# Substitutions in a minibinder against a Roadblock/LC7/MglB family protein

The target is a putative regulator of Ras-like GTPase activity (Roadblock/LC7/MglB family) from Rhodanobacteraceae.

Target sequence: MSKVRPAKLSRELARKVLEGYGEVAGVQCAVLFSSDGFEIASHAADAAASARLAAIGSSLAALGTALAGEAGLGDFERTTIESNGGAVTIMRVGSSRSMSLAVVAGKDAVLGQLLWATQRCCQALAKLLDP

Starting binder sequence: NDDDVDFAIFITGIIEIFAGVALIFLKIVDEGPNEEEFKEDMGKVKDLFKFFAKKLSPKNKKRLKRLYEEEKARARRFYNRAAAEAAA

The two are predicted to dock like this:
């Protein structure tokens, strides 16, 4: 059974999923982006920040995919950068290589909870956008 | 040994090329699309590819070339999309 949604409606539904995720995980910014570096949906303070995160996130995902493939480890799943001010995690969305989710969380976030919540958010987004 | 050195150069080449393209993406986001600058910047990425490729075994040169061509194509798609959005 095929359901085709207007792209604008699908982006709005994705945005609502990201908003709910932000409330649960203490997330400061969440951006769903294409492998080509374009934002699909976001929950962020400003548009410039989300565009920069989509660009950087897509590049990290592309590098991770290349390194995992050349090491014989299969597909990239996620990468996490921890700092004294918080963490950034980038996780693939769905089974295709077309989308990823980048999440920024502050220093009060617990990394294990962040990763678990991010994985659940990715699962929800995949069901919504890649049925 | 020679295989270990060849592999290290190959991995370094991947990292340098992809990091170079990441910086180009950030420039486009921050300053907007500019075709002349994009071509010039991608020329520098091509120079990086050539620098690493001539140091590699034929096998790893071919692998790096494939990854470089794929990343180059991705960069062009990002630029084209950004340029279209700026025109709209």
């Amino acid at each position: 059974m095929s359901k085709v949604r207007p792209a604008k409606l699908s982006r709005e539904l994705a945005r609502k999923v990201l908003e709910g995720y932000g409330e649960v995980a203490g997330v400061q910014c969440a951006v769903l982006f294409s492998s080509d570096g374009f934002e699909i949906a976001s929950h962020a303070a400003d548009a410039a920040a989300s565009a920069r995160l989509a660009a950087i996130g897509s590049s990290l995902a592309a590098l991770g995919t290349a390194l995992a493939g050349e090491a014989g480890l299969g597909d990239f799943e996620r990468t996490t950068i921890e700092s004294n001010g918080g963490a950034v995690t980038i996780m693939r969305v769905g089974s295709s290589r077309s989308m990823s989710l980048a999440v920024v969380a502050g220093k009060d976030a617990v990394l294990g909870q962040l990763l678990w919540a991010t994985q659940r958010c990715c699962q929800a987004l995949a069901k919504l956008l890649d049925p | 040994n020679d295989d270990d050195v060849d592999f290290a150069i190959f991995i370094t080449g991947i990292i340098e090329i992809f990091a170079g393209v990441a910086l180009i993406f950030l420039k486009i986001v921050d300053e907007g699309p500019n075709e002349e600058e994009f071509k010039e910047d991608m020329g520098k990425v091509k120079d990086l590819f050539k620098f690493f490729a001539k140091k590699l075994s034929p096998k790893n040169k071919k692998r790096l070339k494939r990854l470089y061509e794929e990343e180059k194509a991705r960069a062009r798609r990002f630029y084209n999309r950004a340029a279209a959005e700026a025109a709209a």

All structures and outcomes here are computed, and none rests on a binding measurement.

## The binder's arginines and central helix 1

Trial 1 introduces R63P and R74M into helix 3 of the starting binder, the initial reference. Arg63 forms a salt bridge with target Glu70, while Arg74 packs against target Asp36 and hydrogen-bonds to Ser58 and the Ser35 backbone. The variant is predicted to bind far worse. It has no reliable pose, perhaps because proline disturbs the helix and methionine cannot donate those hydrogen bonds.

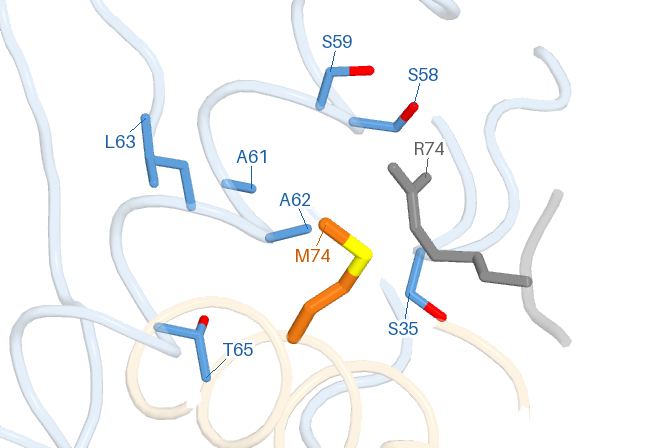
R74M (variant superposed on the earlier pose), with the old side chain gray, the new one orange, and target residues including Ser35, Ser58 and Ser59 blue. Only one of the repeated predictions is pictured each time, with dashes for its possible hydrogen bonds; a bond that most other predictions lack is treated as absent in the text.

Trial 2 combines F18L, L67M and R77F. Phe18 rests on target Ala62, Leu63 and Ala66, binder Leu67 on target Ala66 and Glu70, and Arg77 pairs with target Asp36. The predicted effect is strongly negative. The binder cannot be placed confidently; reduced hydrophobic coverage and a lost charge pair are plausible causes.

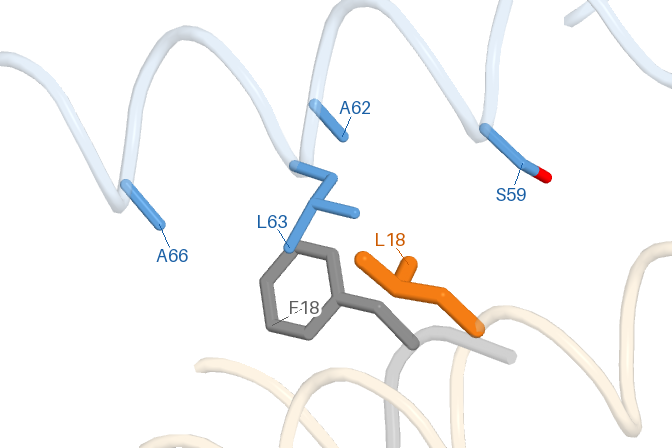
F18L beside target Ser59, Ala62, Leu63 and Ala66.

Trial 3 makes I14V and R81K. Ile14 grazes target Leu63, Ala66, Leu67 and Glu70, and Arg81 lies against target Phe38. Together they are expected to hurt. Although both are conservative, the pose becomes uncertain, leaving no contacts to explain the result.

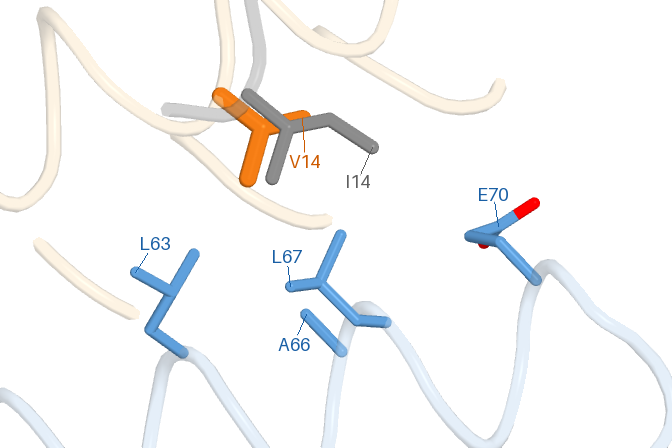
I14V near target Leu63, Ala66, Leu67 and Glu70.

## Around target Ile56 and the Ser35–Phe38 loop

Trial 4 tests F10L, A22M and F78Y. Phe10 packs against target Glu70, Ala22 just reaches target Ser59, and Phe78 covers target Gly37 and Phe38. This design is predicted to bind better and becomes the reference. Leu10 only brushes Glu70, Tyr78 keeps both loop contacts, and Met22 packs against Ile56 and Ser59. Methionine plausibly fills space that alanine leaves empty, although its contribution is not isolated.

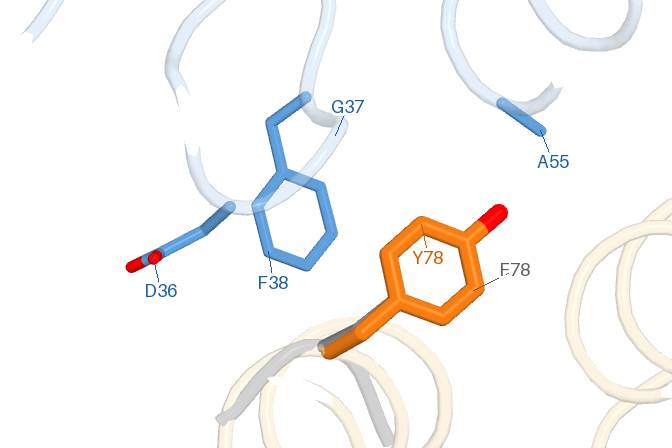
F78Y beside target Asp36, Gly37, Phe38 and Ala55.

Trial 5 brings together V29I, R63F and Y78F. Val29 sits on target Ala51 and Arg52, Arg63 engages both the carboxylate and backbone of target Glu70, and Tyr78 covers target Gly37 and Phe38. The result is far inferior by the score. No dependable pose emerges, and the loss of arginine's charge is the most evident suspect.

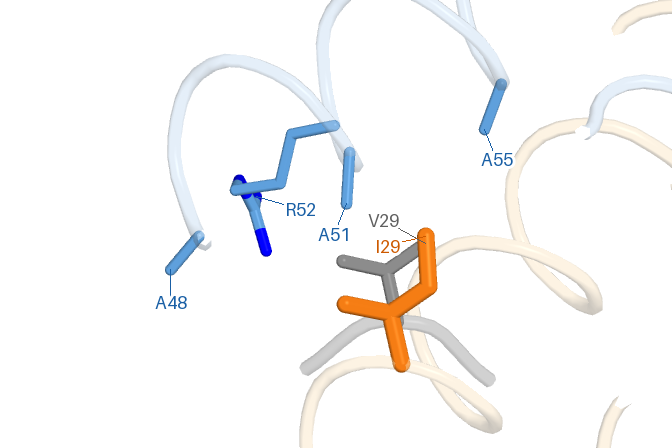
V29I near target Ala48, Ala51, Arg52 and Ala55.

In trial 6 the substitutions are F7Y, F25Y and R81M. Phe7 skims target Glu70, Phe25 lightly touches target Asp36, Ala55, Ser58 and Ser59, and Arg81 meets target Phe38. The predicted effect is negative. Yet Tyr7 brushes Glu70 and Ala71, Met81 keeps Phe38, and Tyr25 packs on Asp36 and Ala55 while hydrogen-bonding to the Asp36 backbone. These contacts do not explain the decline.

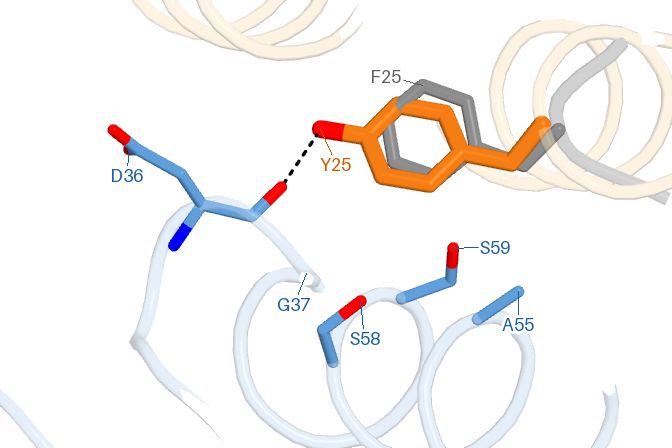
F25Y among target Asp36, Gly37, Ala55, Ser58 and Ser59.

Trial 7 pairs F7D, at the light contact with target Glu70, with Y78F, over target Gly37 and Phe38. The variant is predicted to bind worse. Asp7 makes no lasting contact, and Phe78 retains only Gly37. A carboxylate near Glu70 may be repelled.

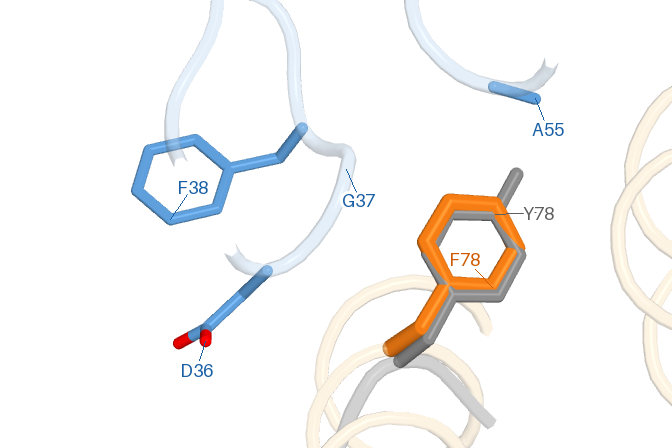
Y78F with target Asp36, Gly37, Phe38 and Ala55.

Trial 8 applies M22A, V29I and Y78F. On the target, Met22 touches Ile56 and Ser59, Val29 touches Ala51 and Arg52, and Tyr78 touches Gly37 and Phe38. The combination is expected to hurt. Ile29 and Phe78 preserve their contacts, and binder Arg74 gains a hydrogen bond to Ser59, but Ala22 loses Ile56 and scarcely reaches Ser59. This supports the inference that methionine's reach matters.

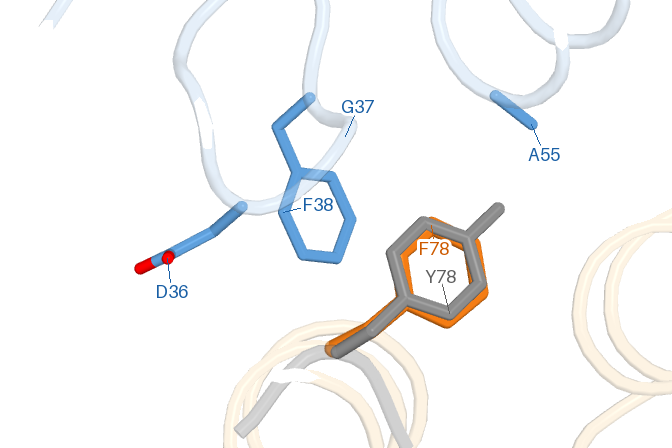
Y78F alongside target Asp36, Gly37, Phe38 and Ala55.

Trial 9 comprises F25H, R81Y and A82G. Phe25 lies loosely against target Asp36, Ala55, Ser58 and Ser59; Arg81 packs on target Phe38, which Ala82 grazes. By the score, the design is markedly inferior. His25 hydrogen-bonds to the Asp36 backbone, binder Arg74 bonds to Ser59, and Tyr81 keeps Phe38, but Gly82 loses contact. Farther away, binder Ile11 leaves target Leu67 and binder Leu67 leaves target Glu70, suggesting a shifted fit. As with Tyr25, a new backbone bond brings no net gain.

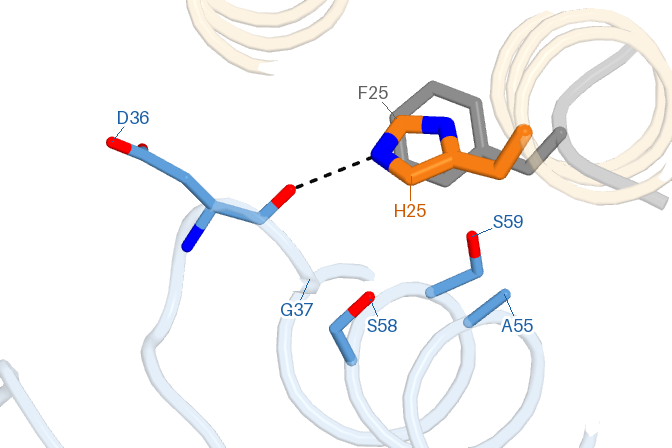
F25H among target Asp36, Gly37, Ala55, Ser58 and Ser59.

Trial 10 introduces E16P, V21I and R81H. Glu16 and Val21 have no persistent target contact, while Arg81 rests on target Phe38. The predicted effect is positive, and all three enter the reference. Pro16 and Ile21 remain off the interface, and His81 keeps Phe38. Its ring may suit that aromatic neighbor, but the contacts do not account for the gain, particularly as proline usually strains a helix.

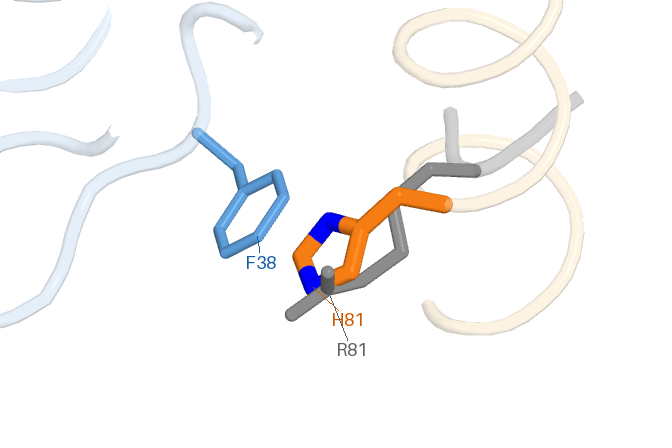
R81H beside target Phe38.

Trial 11 combines I11M, which replaces a residue packed on target Leu67, with Y78F, which replaces one now packed on target Gly37 alone. The pair is expected to help and is carried forward. Both new residues keep the same partners. Flexible methionine may fit Leu67 more closely; Y78F also occurs in three inferior variants, so its own effect is unresolved.

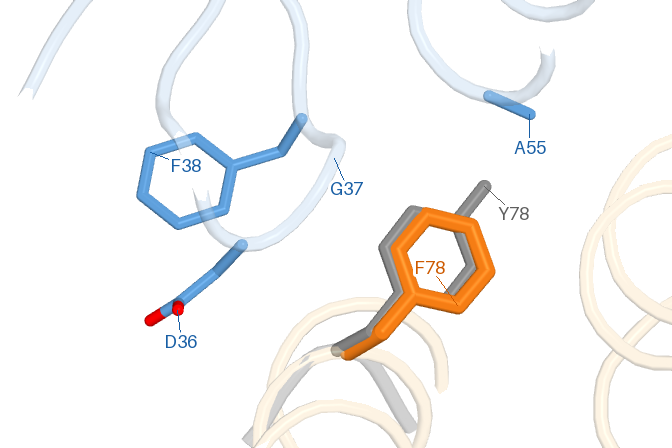
Y78F next to target Asp36, Gly37, Phe38 and Ala55.

## Polar contacts and the region around target Glu70

Trial 12 makes L10Q and R74A. Leu10 only grazes target Glu70, whereas Arg74 packs on target Asp36 and hydrogen-bonds to Ser58, Ser59 and the Ser35 backbone. The design is predicted to bind much worse. Its placement is unreliable, as with Met74, which suggests that this site needs arginine's long, hydrogen-bonding side chain.

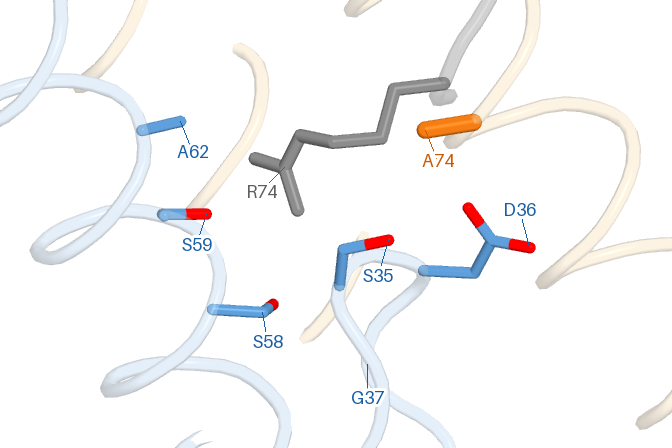
R74A with target Ser35, Asp36, Gly37, Ser58, Ser59 and Ala62.

Trial 13 tests F7S, R63K and H81D. Phe7 now packs against target Glu70, Arg63 binds that residue's carboxylate and backbone, and His81 lies on target Phe38. The substitutions are expected to hurt considerably. Ser7 loses contact, Asp81 scarcely meets Phe38, and Lys63 keeps the salt bridge without the backbone bond. Binder Ile14 also leaves target Leu67, and binder Leu67 leaves Glu70. Retaining the charge seems insufficient when the surrounding packing loosens.

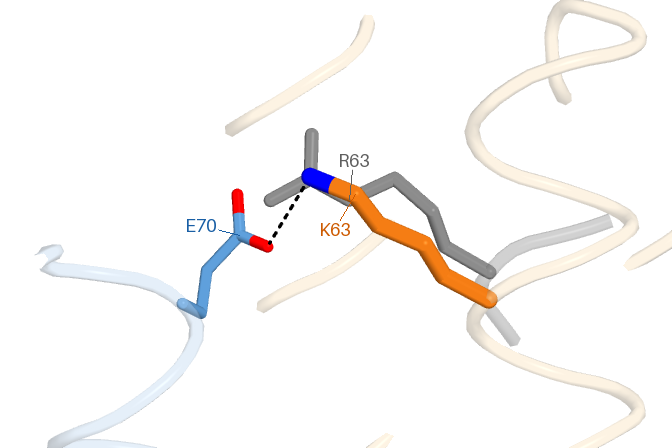
R63K beside target Glu70.

Trial 14 applies F7R, D30W and F78L. Phe7 contacts target Glu70, Asp30 forms a salt bridge with target Arg52, and Phe78 covers target Gly37. The predicted effect is heavily negative. With no trustworthy pose, the cause is uncertain: tryptophan cannot replace the salt bridge, and leucine may cover glycine less well than a flat ring.

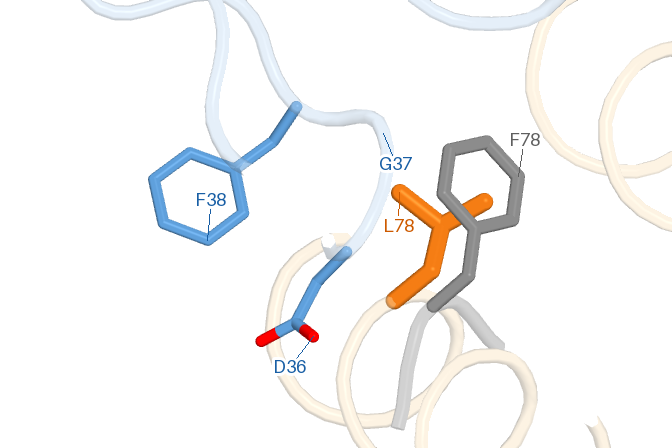
F78L near target Asp36, Gly37 and Phe38.

Trial 15 joins F18L, D30S and R66Y. Phe18 covers target Ala62, Leu63 and Ala66, while Asp30 and Arg66 pair with target Arg52 and Glu70, respectively. This variant is far inferior by the score. The model finds no convincing placement, probably because two charge pairs disappear as a central hydrophobic side chain shrinks.

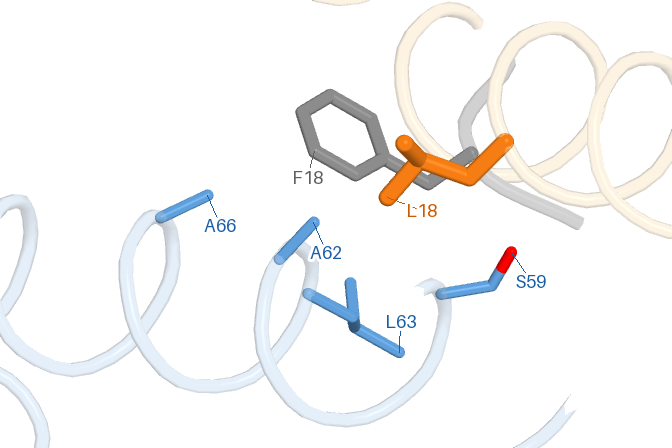
F18L with target Ser59, Ala62, Leu63 and Ala66.

Trial 16 combines V29I, R63F and H81R. Val29 meets target Ala51 and Arg52, Arg63 makes its two polar contacts with target Glu70, and His81 touches target Phe38. The design is predicted to bind far worse. Ile29 keeps only Ala51, Arg81 keeps Phe38, and Phe63 merely packs against Glu70. Binder Ile14, Phe18 and Leu67 lose target Leu67, Ala66 and Glu70, respectively. Packing here also loosens with Lys63, suggesting that arginine helps hold this end in place.

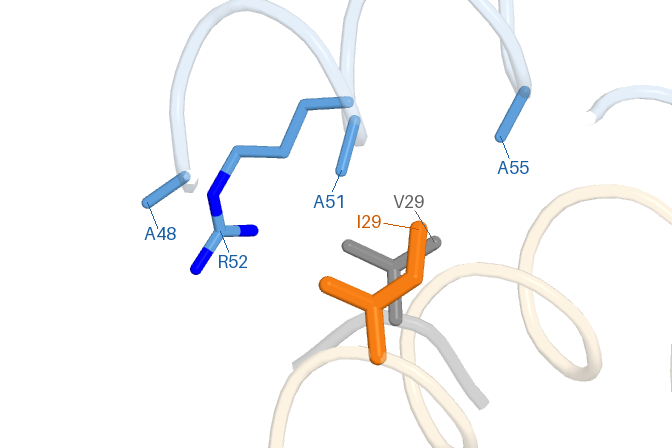
V29I beside target Ala48, Ala51, Arg52 and Ala55.

## What the predictions favor

The best design comes from trial 11 and carries F10L, I11M, E16P, V21I, A22M and R81H, with position 78 restored to phenylalanine. It is predicted to bind far better than the start, with a confidently modelled interface.

Final binder sequence: NDDDVDFAILMTGIIPIFAGIMLIFLKIVDEGPNEEEFKEDMGKVKDLFKFFAKKLSPKNKKRLKRLYEEEKARARRFYNHAAAEAAA

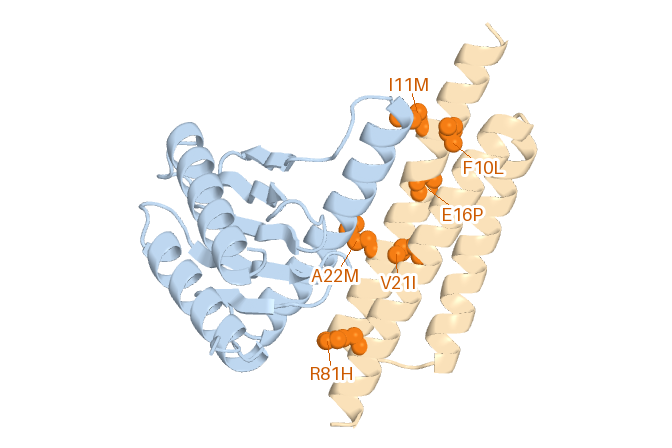
The final complex, with the target pale blue, the binder pale orange and side chains that differ from the start as orange spheres.

The predictions favor a hydrophobic face on binder helix 1: Met11 and Ile14 against target Leu67, aromatic Phe18 over Ala62, Leu63 and Ala66, and long Met22 reaching Ile56 and Ser59. Binder Phe25, Leu26 and Val29 continue it across target Ala55, Ile56, Arg52 and Ala51. Rings at binder positions 7, 78 and 81 cover target Glu70, Gly37 and Phe38, and binder Leu67 lies on target Ala66 and Glu70.

The favored polar anchors are binder Arg63 and Arg66 at target Glu70, Arg77 at Asp36, Asp30 at Arg52, and Arg74 at Ser35, Ser58 and Ser59. Because every trial changes several residues, individual assignments remain inferences. The predictions argue against replacing these anchors, shrinking binder positions 18 or 22, placing small polar residues at 7 or 81, or exchanging Phe25 for a more polar ring to gain a hydrogen bond.